The site centres on a methionine of the target, with side chains from several binder helices converging on it. The target is an archaeal signal recognition particle 54 kDa protein (possibly just one domain), and the binder is a 92-residue helical miniprotein.

Target: MVKDDQLEQQEERMERWRYVIQSMTKEEKADPDIINASRVKRIARGSGWPEHEVKELLKAYKNSKTMMKASKGRQLQGMLRKMGL

Starting binder: DSKEAIEVFLKIFEKMREARKKGDEKGIKKLRKIFKPVEKVMKKSIKKIKSKEEKASASNVLSLFSSAMKSKSDTNLEILIPFLRAMLKNVS

Modelled complex:
Amino acid sequence: MVKDDQLEQQEERMERWRYVIQSMTKEEKADPDIINASRVKRIARGSGWPEHEVKELLKAYKNSKTMMKASKGRQLQGMLRKMGL
Amino acid sequence: DSKEAIEVFLKIFEKMREARKKGDEKGIKKLRKIFKPVEKVMKKSIKKIKSKEEKASASNVLSLFSSAMKSKSDTNLEILIPFLRAMLKNVS
């Protein structure tokens, strides 16, 4: 089982990311891929968190797309249907 | 295949958010059981990624998704649901 410290640390990071997202524009939230270095600086300033936190959030979004490309999405959909979803 | 996977995770997370909001403990438990085999399939898929950097990146994301299913806080789902929706909207 994941230790409580590890889960708590991820939850704390997610709380920081909530503030970062609140400093993003509607357009940036709808398409984080438009966020360049200049926008990273503005978002960091607005959120009260360093640029590193903004970059980590954007990295998580990019890495999520990588994970989805690697997935067997139709297999996953079939599994959900059989399990009642 | 990206679209279908995004839709799978989005559906699971949206239903989890609903279950937590309503205090539906049976629903929460059911969704966690459903997520386990999904997670297993994703781990196998991630293992096949050739790039060491991309493999590690995808593993970190899956860990983040797993944490959202275990978390007491709404914050994980508040971030992940809009991200999945943004990805879905931008997939052709």

All structures and binding changes here are computed, not measured. Each mutant is built on and compared with the incumbent, the best design so far. Mutated residues are the binder's, and the residues they touch are the target's.

## Positions 63 and 86

This mutant has glutamine in place of Ser63, which grazes Gln10, and methionine in place of Ala86, which rests on Ala30 and Tyr61. Owing to these mutations, the predicted complex weakens greatly. Gln63 finds no steady partner, and Met86 trades both contacts for Lys29, perhaps because it is too long for alanine's niche.

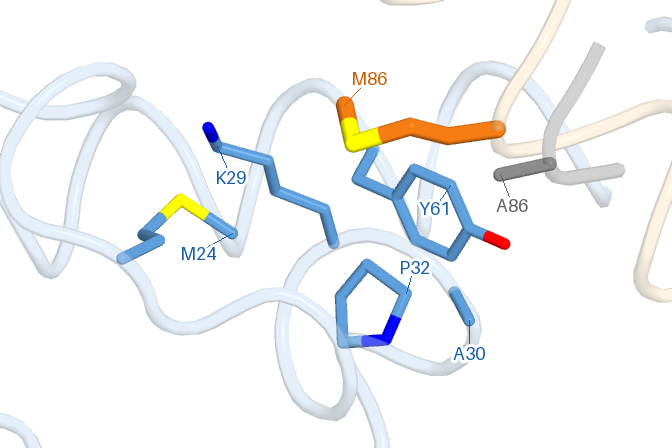
Methionine in place of Ala86 near target Lys29, Ala30 and Tyr61, with the old side chain gray, the new orange and the target blue. Only one of the repeated predictions is pictured each time, with dashes for its possible hydrogen bonds; the text follows the consensus of the predictions, so the two can differ.

## Positions 47 and 72

Here we have aspartate in place of Lys47, which lacks steady contacts, and leucine in place of Lys72, a loop residue brushing Glu11. The pair may leave predicted binding about as strong as the incumbent's. Neither position engages further, so these charges probably matter little.

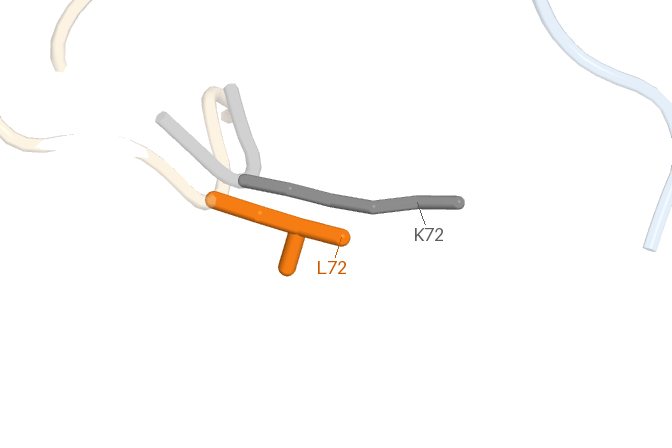
Leucine in place of Lys72, with no target residue close enough to draw.

## Positions 72 and 78

Leucine in place of Lys72 returns, with lysine in place of Glu78, which skims Arg18. As for binding, it is modelled as roughly unchanged. Both positions stay marginal, which may be why a positive charge near Arg18 is tolerated.

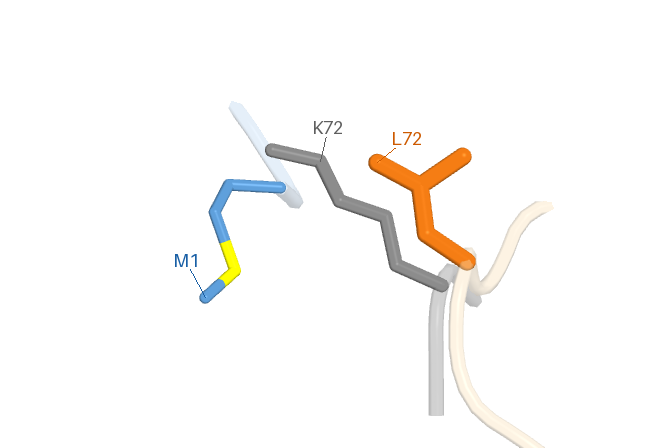
Leucine in place of Lys72, with target Met1.

## Positions 79 and 80

Helix 4 gets proline in place of Ile79, which covers Met14, Trp17 and Ile21, and lysine in place of Leu80, also on Met14. This likely disfavors the modelled complex strongly. Pro79 keeps only Met14, which Lys80 hardly reaches. A helix breaker and a charge both seem ill suited to this greasy patch.

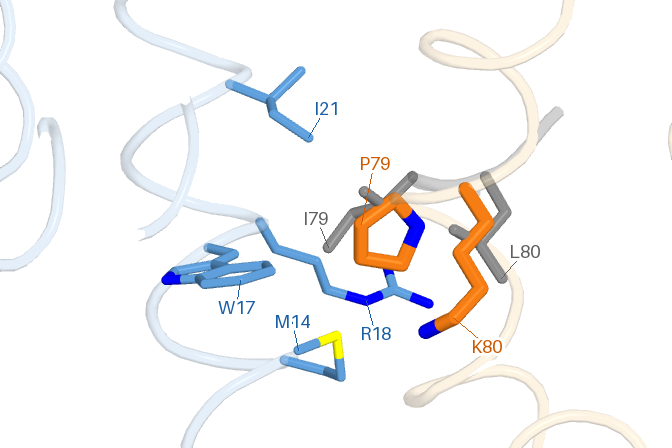
Proline in place of Ile79 and lysine in place of Leu80, by target Met14, Trp17 and Ile21.

## Positions 5 and 62

Take phenylalanine in place of Ala5, loosely near Met68 and Leu76, and serine in place of Leu62, which lies on Met67. They appear to compromise predicted binding severely. Phe5 reaches Met67, Met68, Ser71 and Leu76, but the binder's Phe9 loses both methionines and Ser62 lets go of Met67. The ring may be displacing existing packing.

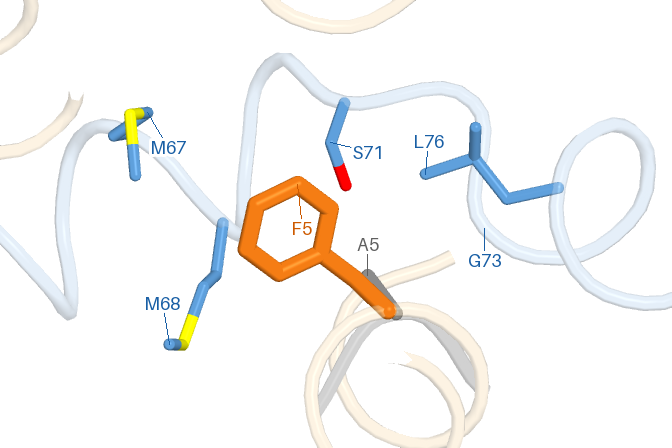
Phenylalanine in place of Ala5, among target Met67, Met68, Ser71 and Leu76.

## Positions 72 and 75

Next are methionine in place of Lys72, near Glu11, and serine in place of Thr75, which touches Met14 and Arg18 and hydrogen-bonds to Glu15. With these, the computed complex holds much as before. Ser75 loses Arg18 but keeps Met14 and the hydrogen bond, suggesting that threonine's methyl is dispensable.

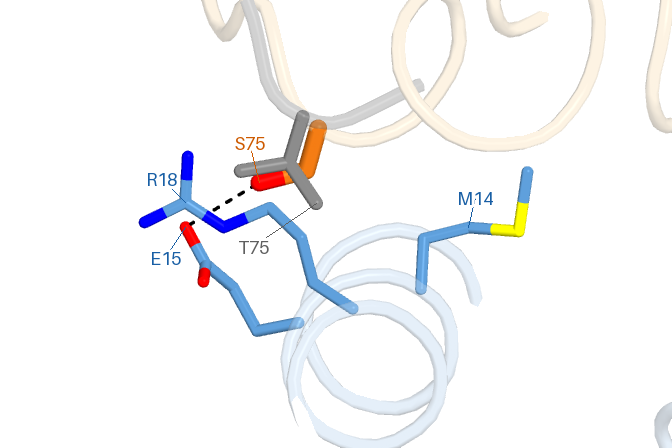
Serine in place of Thr75, beside target Met14, Glu15 and Arg18.

## Positions 67 and 86

This one has tyrosine in place of Ser67, hydrogen-bonded to Gln10, and isoleucine in place of Ala86, on Ala30 and Tyr61. The changes may make the binder weaker, by prediction. Tyr67 lies along Gln6, Leu7 and Gln10, bonding to Gln6 instead, while Ile86 adds Lys29 and Pro32. The added contacts don't explain the loss, though crowding at 86 is again possible.

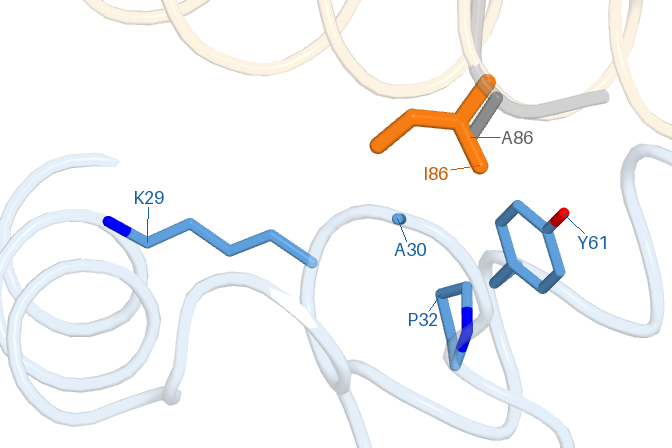
Isoleucine in place of Ala86, amid target Lys29, Ala30, Pro32 and Tyr61.

## Positions 49 and 83

Now try phenylalanine in place of Ile49, a loop residue on Ala70, and leucine in place of Phe83, which spans Ile21, Leu57 and Tyr61. This mutant is expected to bind about like the incumbent. Phe49 adds Thr66 and Lys69 while Leu83 retains only Tyr61, so a gain and a loss may cancel.

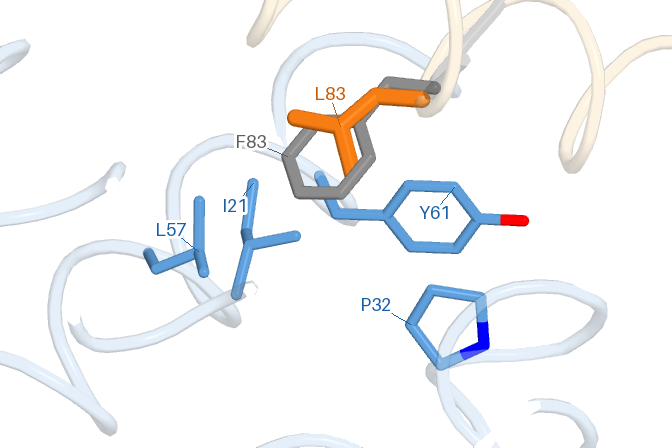
Leucine in place of Phe83, near target Ile21, Leu57 and Tyr61.

## Positions 34 and 70

The mutations are valine in place of Ile34, against Met83 and Leu85, and arginine in place of Lys70, without a steady partner. They likely leave modelled complex formation unaffected. Valine keeps both hydrophobic contacts, and Arg70's new hydrogen bond to the Val2 backbone apparently adds little.

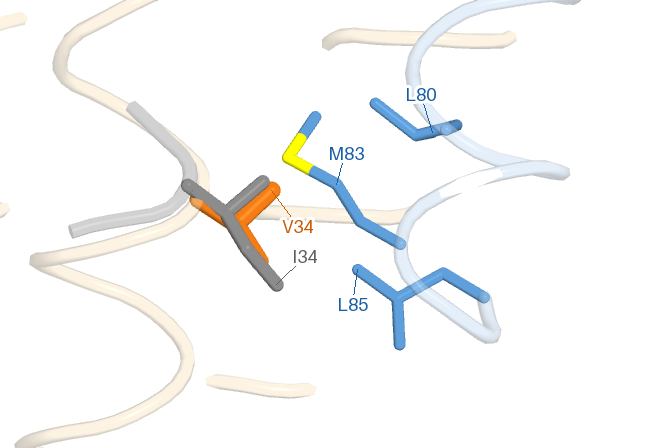
Valine in place of Ile34, by target Leu80, Met83 and Leu85.

## Positions 15 and 65

Consider leucine in place of Lys15, on Leu85, and isoleucine in place of Phe65, on Met67 and Met68. Together they appear to reduce predicted binding. Leu15 keeps its contact, while Ile65 holds only Met67. A branched side chain may fit the methionines less well than a flat ring, but neither mutation is tested alone.

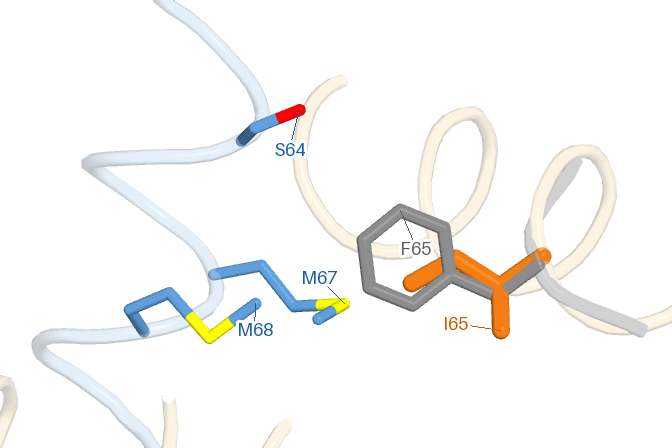
Isoleucine in place of Phe65, facing target Ser64, Met67 and Met68.

## Positions 57 and 61

Helix 3 receives asparagine in place of Ser57, on Asn63, and alanine in place of Val61, on Asn63, Ser64 and Met67. Owing to the pair, the predicted complex strengthens, and this becomes the incumbent. Both keep their partners. The binder's Phe65 shifts from Met68 to Ser64, and its Met87 picks up Met68. Less bulk at 61 may let the helices settle together better, though Asn57 could also contribute.

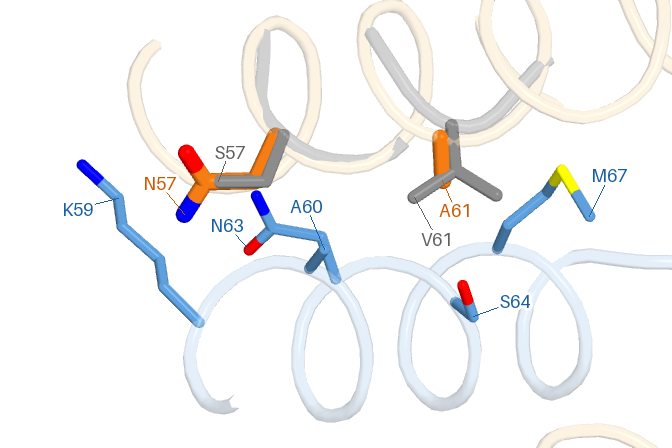
Alanine in place of Val61 and asparagine in place of Ser57, opposite target Asn63, Ser64 and Met67.

## Positions 58 and 87

This mutant carries isoleucine in place of Ala58, on Thr66 and Met67, and tyrosine in place of Met87, on Tyr61, Ser64, Lys65 and Met68. These may render the binder less potent in the prediction. Ile58 gains nothing, and Tyr87 loses Tyr61 and Ser64. A rigid ring plausibly follows this surface less well than flexible methionine, or 58 may lack room.

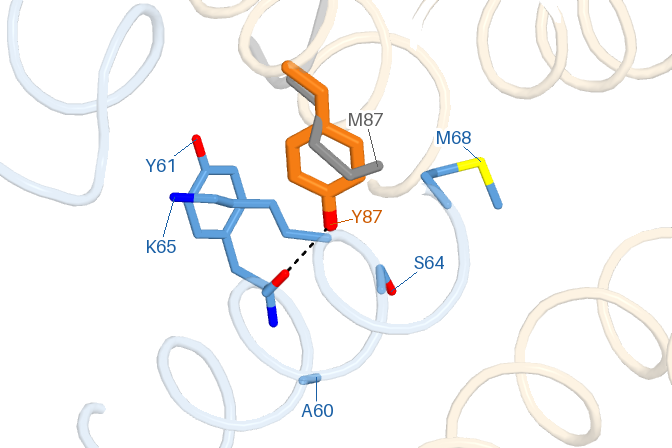
Tyrosine in place of Met87, near target Tyr61, Ser64, Lys65 and Met68.

## Positions 1 and 41

Here it is serine in place of Asp1, now barely reaching Ser71 and Gly73, and alanine in place of Val41, on Gln75, Leu76 and Met79. Predicted binding stays about level. Ser1 remains peripheral and Ala41 keeps only Met79, so this edge seems forgiving.

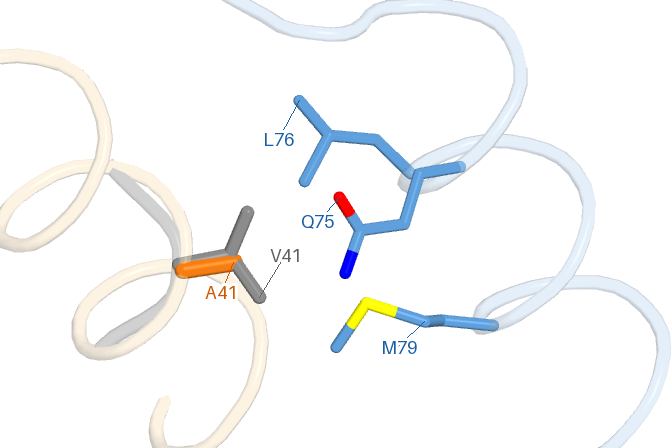
Alanine in place of Val41, by target Gln75, Leu76 and Met79.

## Positions 37 and 79

Next come glutamine in place of Pro37, on Met79 and Met83, and phenylalanine in place of Ile79, on Met14, Trp17 and Ile21. They likely disfavor the computed complex. Gln37 drops Met79, and Phe79 swaps Met14 for Leu57. The binder's Thr75 also loses Met14, so poorer coverage of that methionine may be responsible.

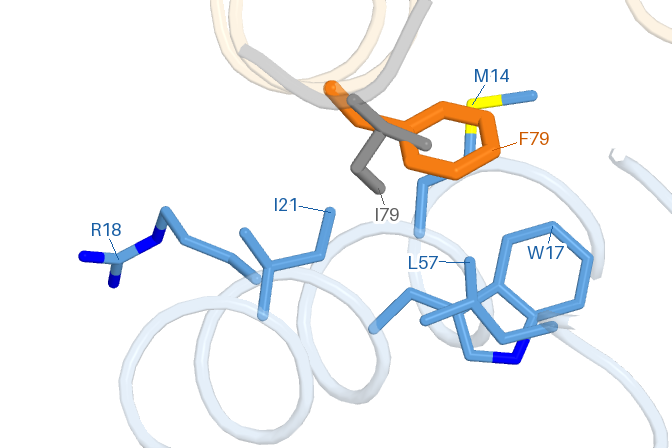
Phenylalanine in place of Ile79, among target Met14, Trp17, Ile21 and Leu57.

## Positions 76 and 82

Helix 4 takes serine in place of Asn76, on Met14, and phenylalanine in place of Pro82, which only grazes Lys29. They appear to boost predicted binding, and the mutant is carried forward. Ser76 hardly touches the target, whereas Phe82 settles against Ile21, Met24, Lys29 and Pro32. Filling this largely hydrophobic hollow and removing a helical proline are plausible reasons, though serine's share is unknown.

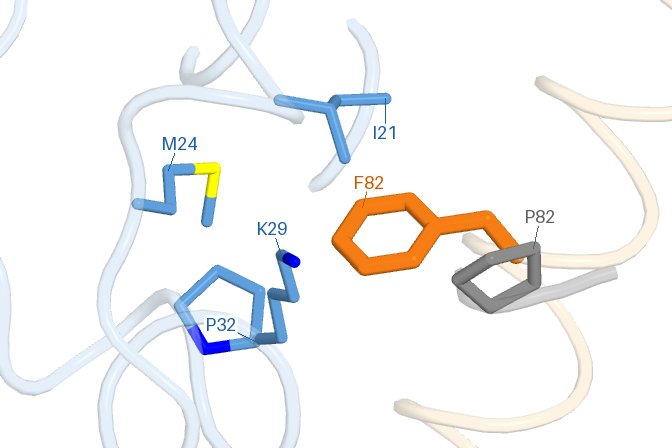
Phenylalanine in place of Pro82, by target Ile21, Met24, Lys29 and Pro32.

## Positions 62 and 72

We have histidine in place of Leu62, on Met67, and arginine in place of Lys72, near Glu11. With them, the modelled complex holds about as well. Arg72 stays marginal, and His62, unlike the earlier serine, still reaches Met67, hinting that size matters more here than strict hydrophobicity.

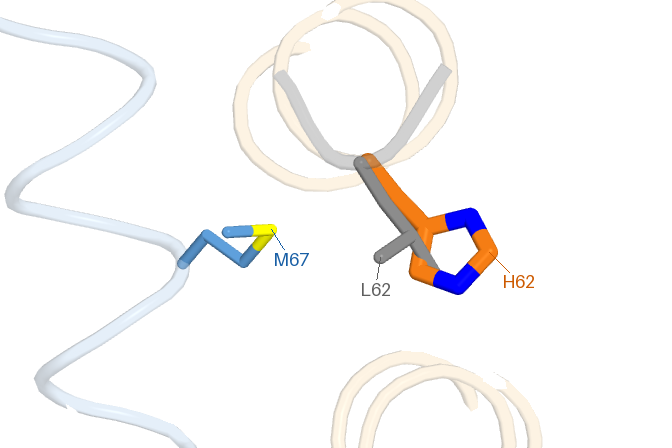
Histidine in place of Leu62, beside target Met67.

## Positions 1 and 64

This mutant has glutamine in place of Asp1, loosely by Ser71 and Gly73, and alanine in place of Leu64, on Met14. They may leave predicted affinity much the same. Gln1 hydrogen-bonds to the Gly73 backbone, and Ala64 gives up Met14 while its backbone bonds to Gln10, possibly an even trade.

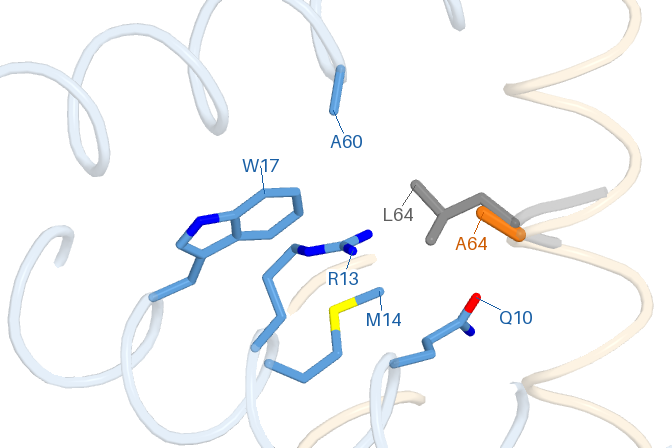
Alanine in place of Leu64, near target Gln10, Met14 and Trp17.

## What the target wants

The best design carries Asn57, Ala61, Ser76 and Phe82, and is predicted to bind far better than the start, with a confidently modelled interface.

Final binder: DSKEAIEVFLKIFEKMREARKKGDEKGIKKLRKIFKPVEKVMKKSIKKIKSKEEKANASNALSLFSSAMKSKSDTSLEILIFFLRAMLKNVS

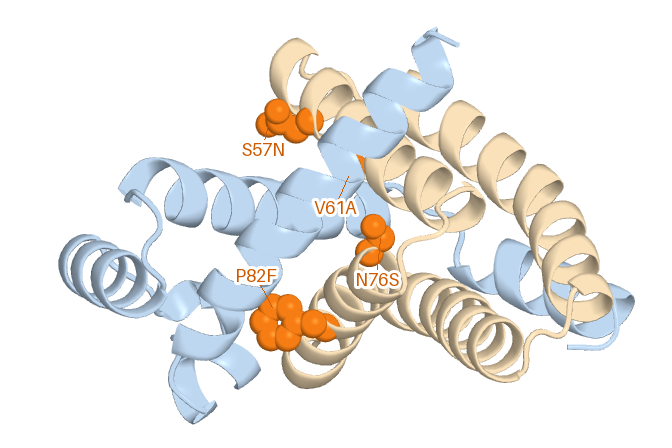
The final complex, target pale blue and binder pale orange, with changed side chains as orange spheres.

Mutations came in pairs, so single-position advice is inference. The predictions favor hydrophobic cover of the target's methionines: binder Phe9, Phe65 and a sizeable residue at 62 around Met67, flexible Met87 reaching Met68, and Ile79 and Leu80 over Met14. They also favor an aromatic at binder 82, with Ser76, and alanine at 61, with Asn57. Binder helices 1 and 2 cover the target's Leu76, Leu80, Met83 and Leu85 throughout, and a hydroxyl at binder 75 suits the target's Glu15.

The predictions argue against extra bulk at binder alanines 5, 58 and 86, proline or a ring at 79, and charge at 80. Peripheral binder positions 1, 47, 70, 72 and 78 tolerate the changes tried but offer no computed gain.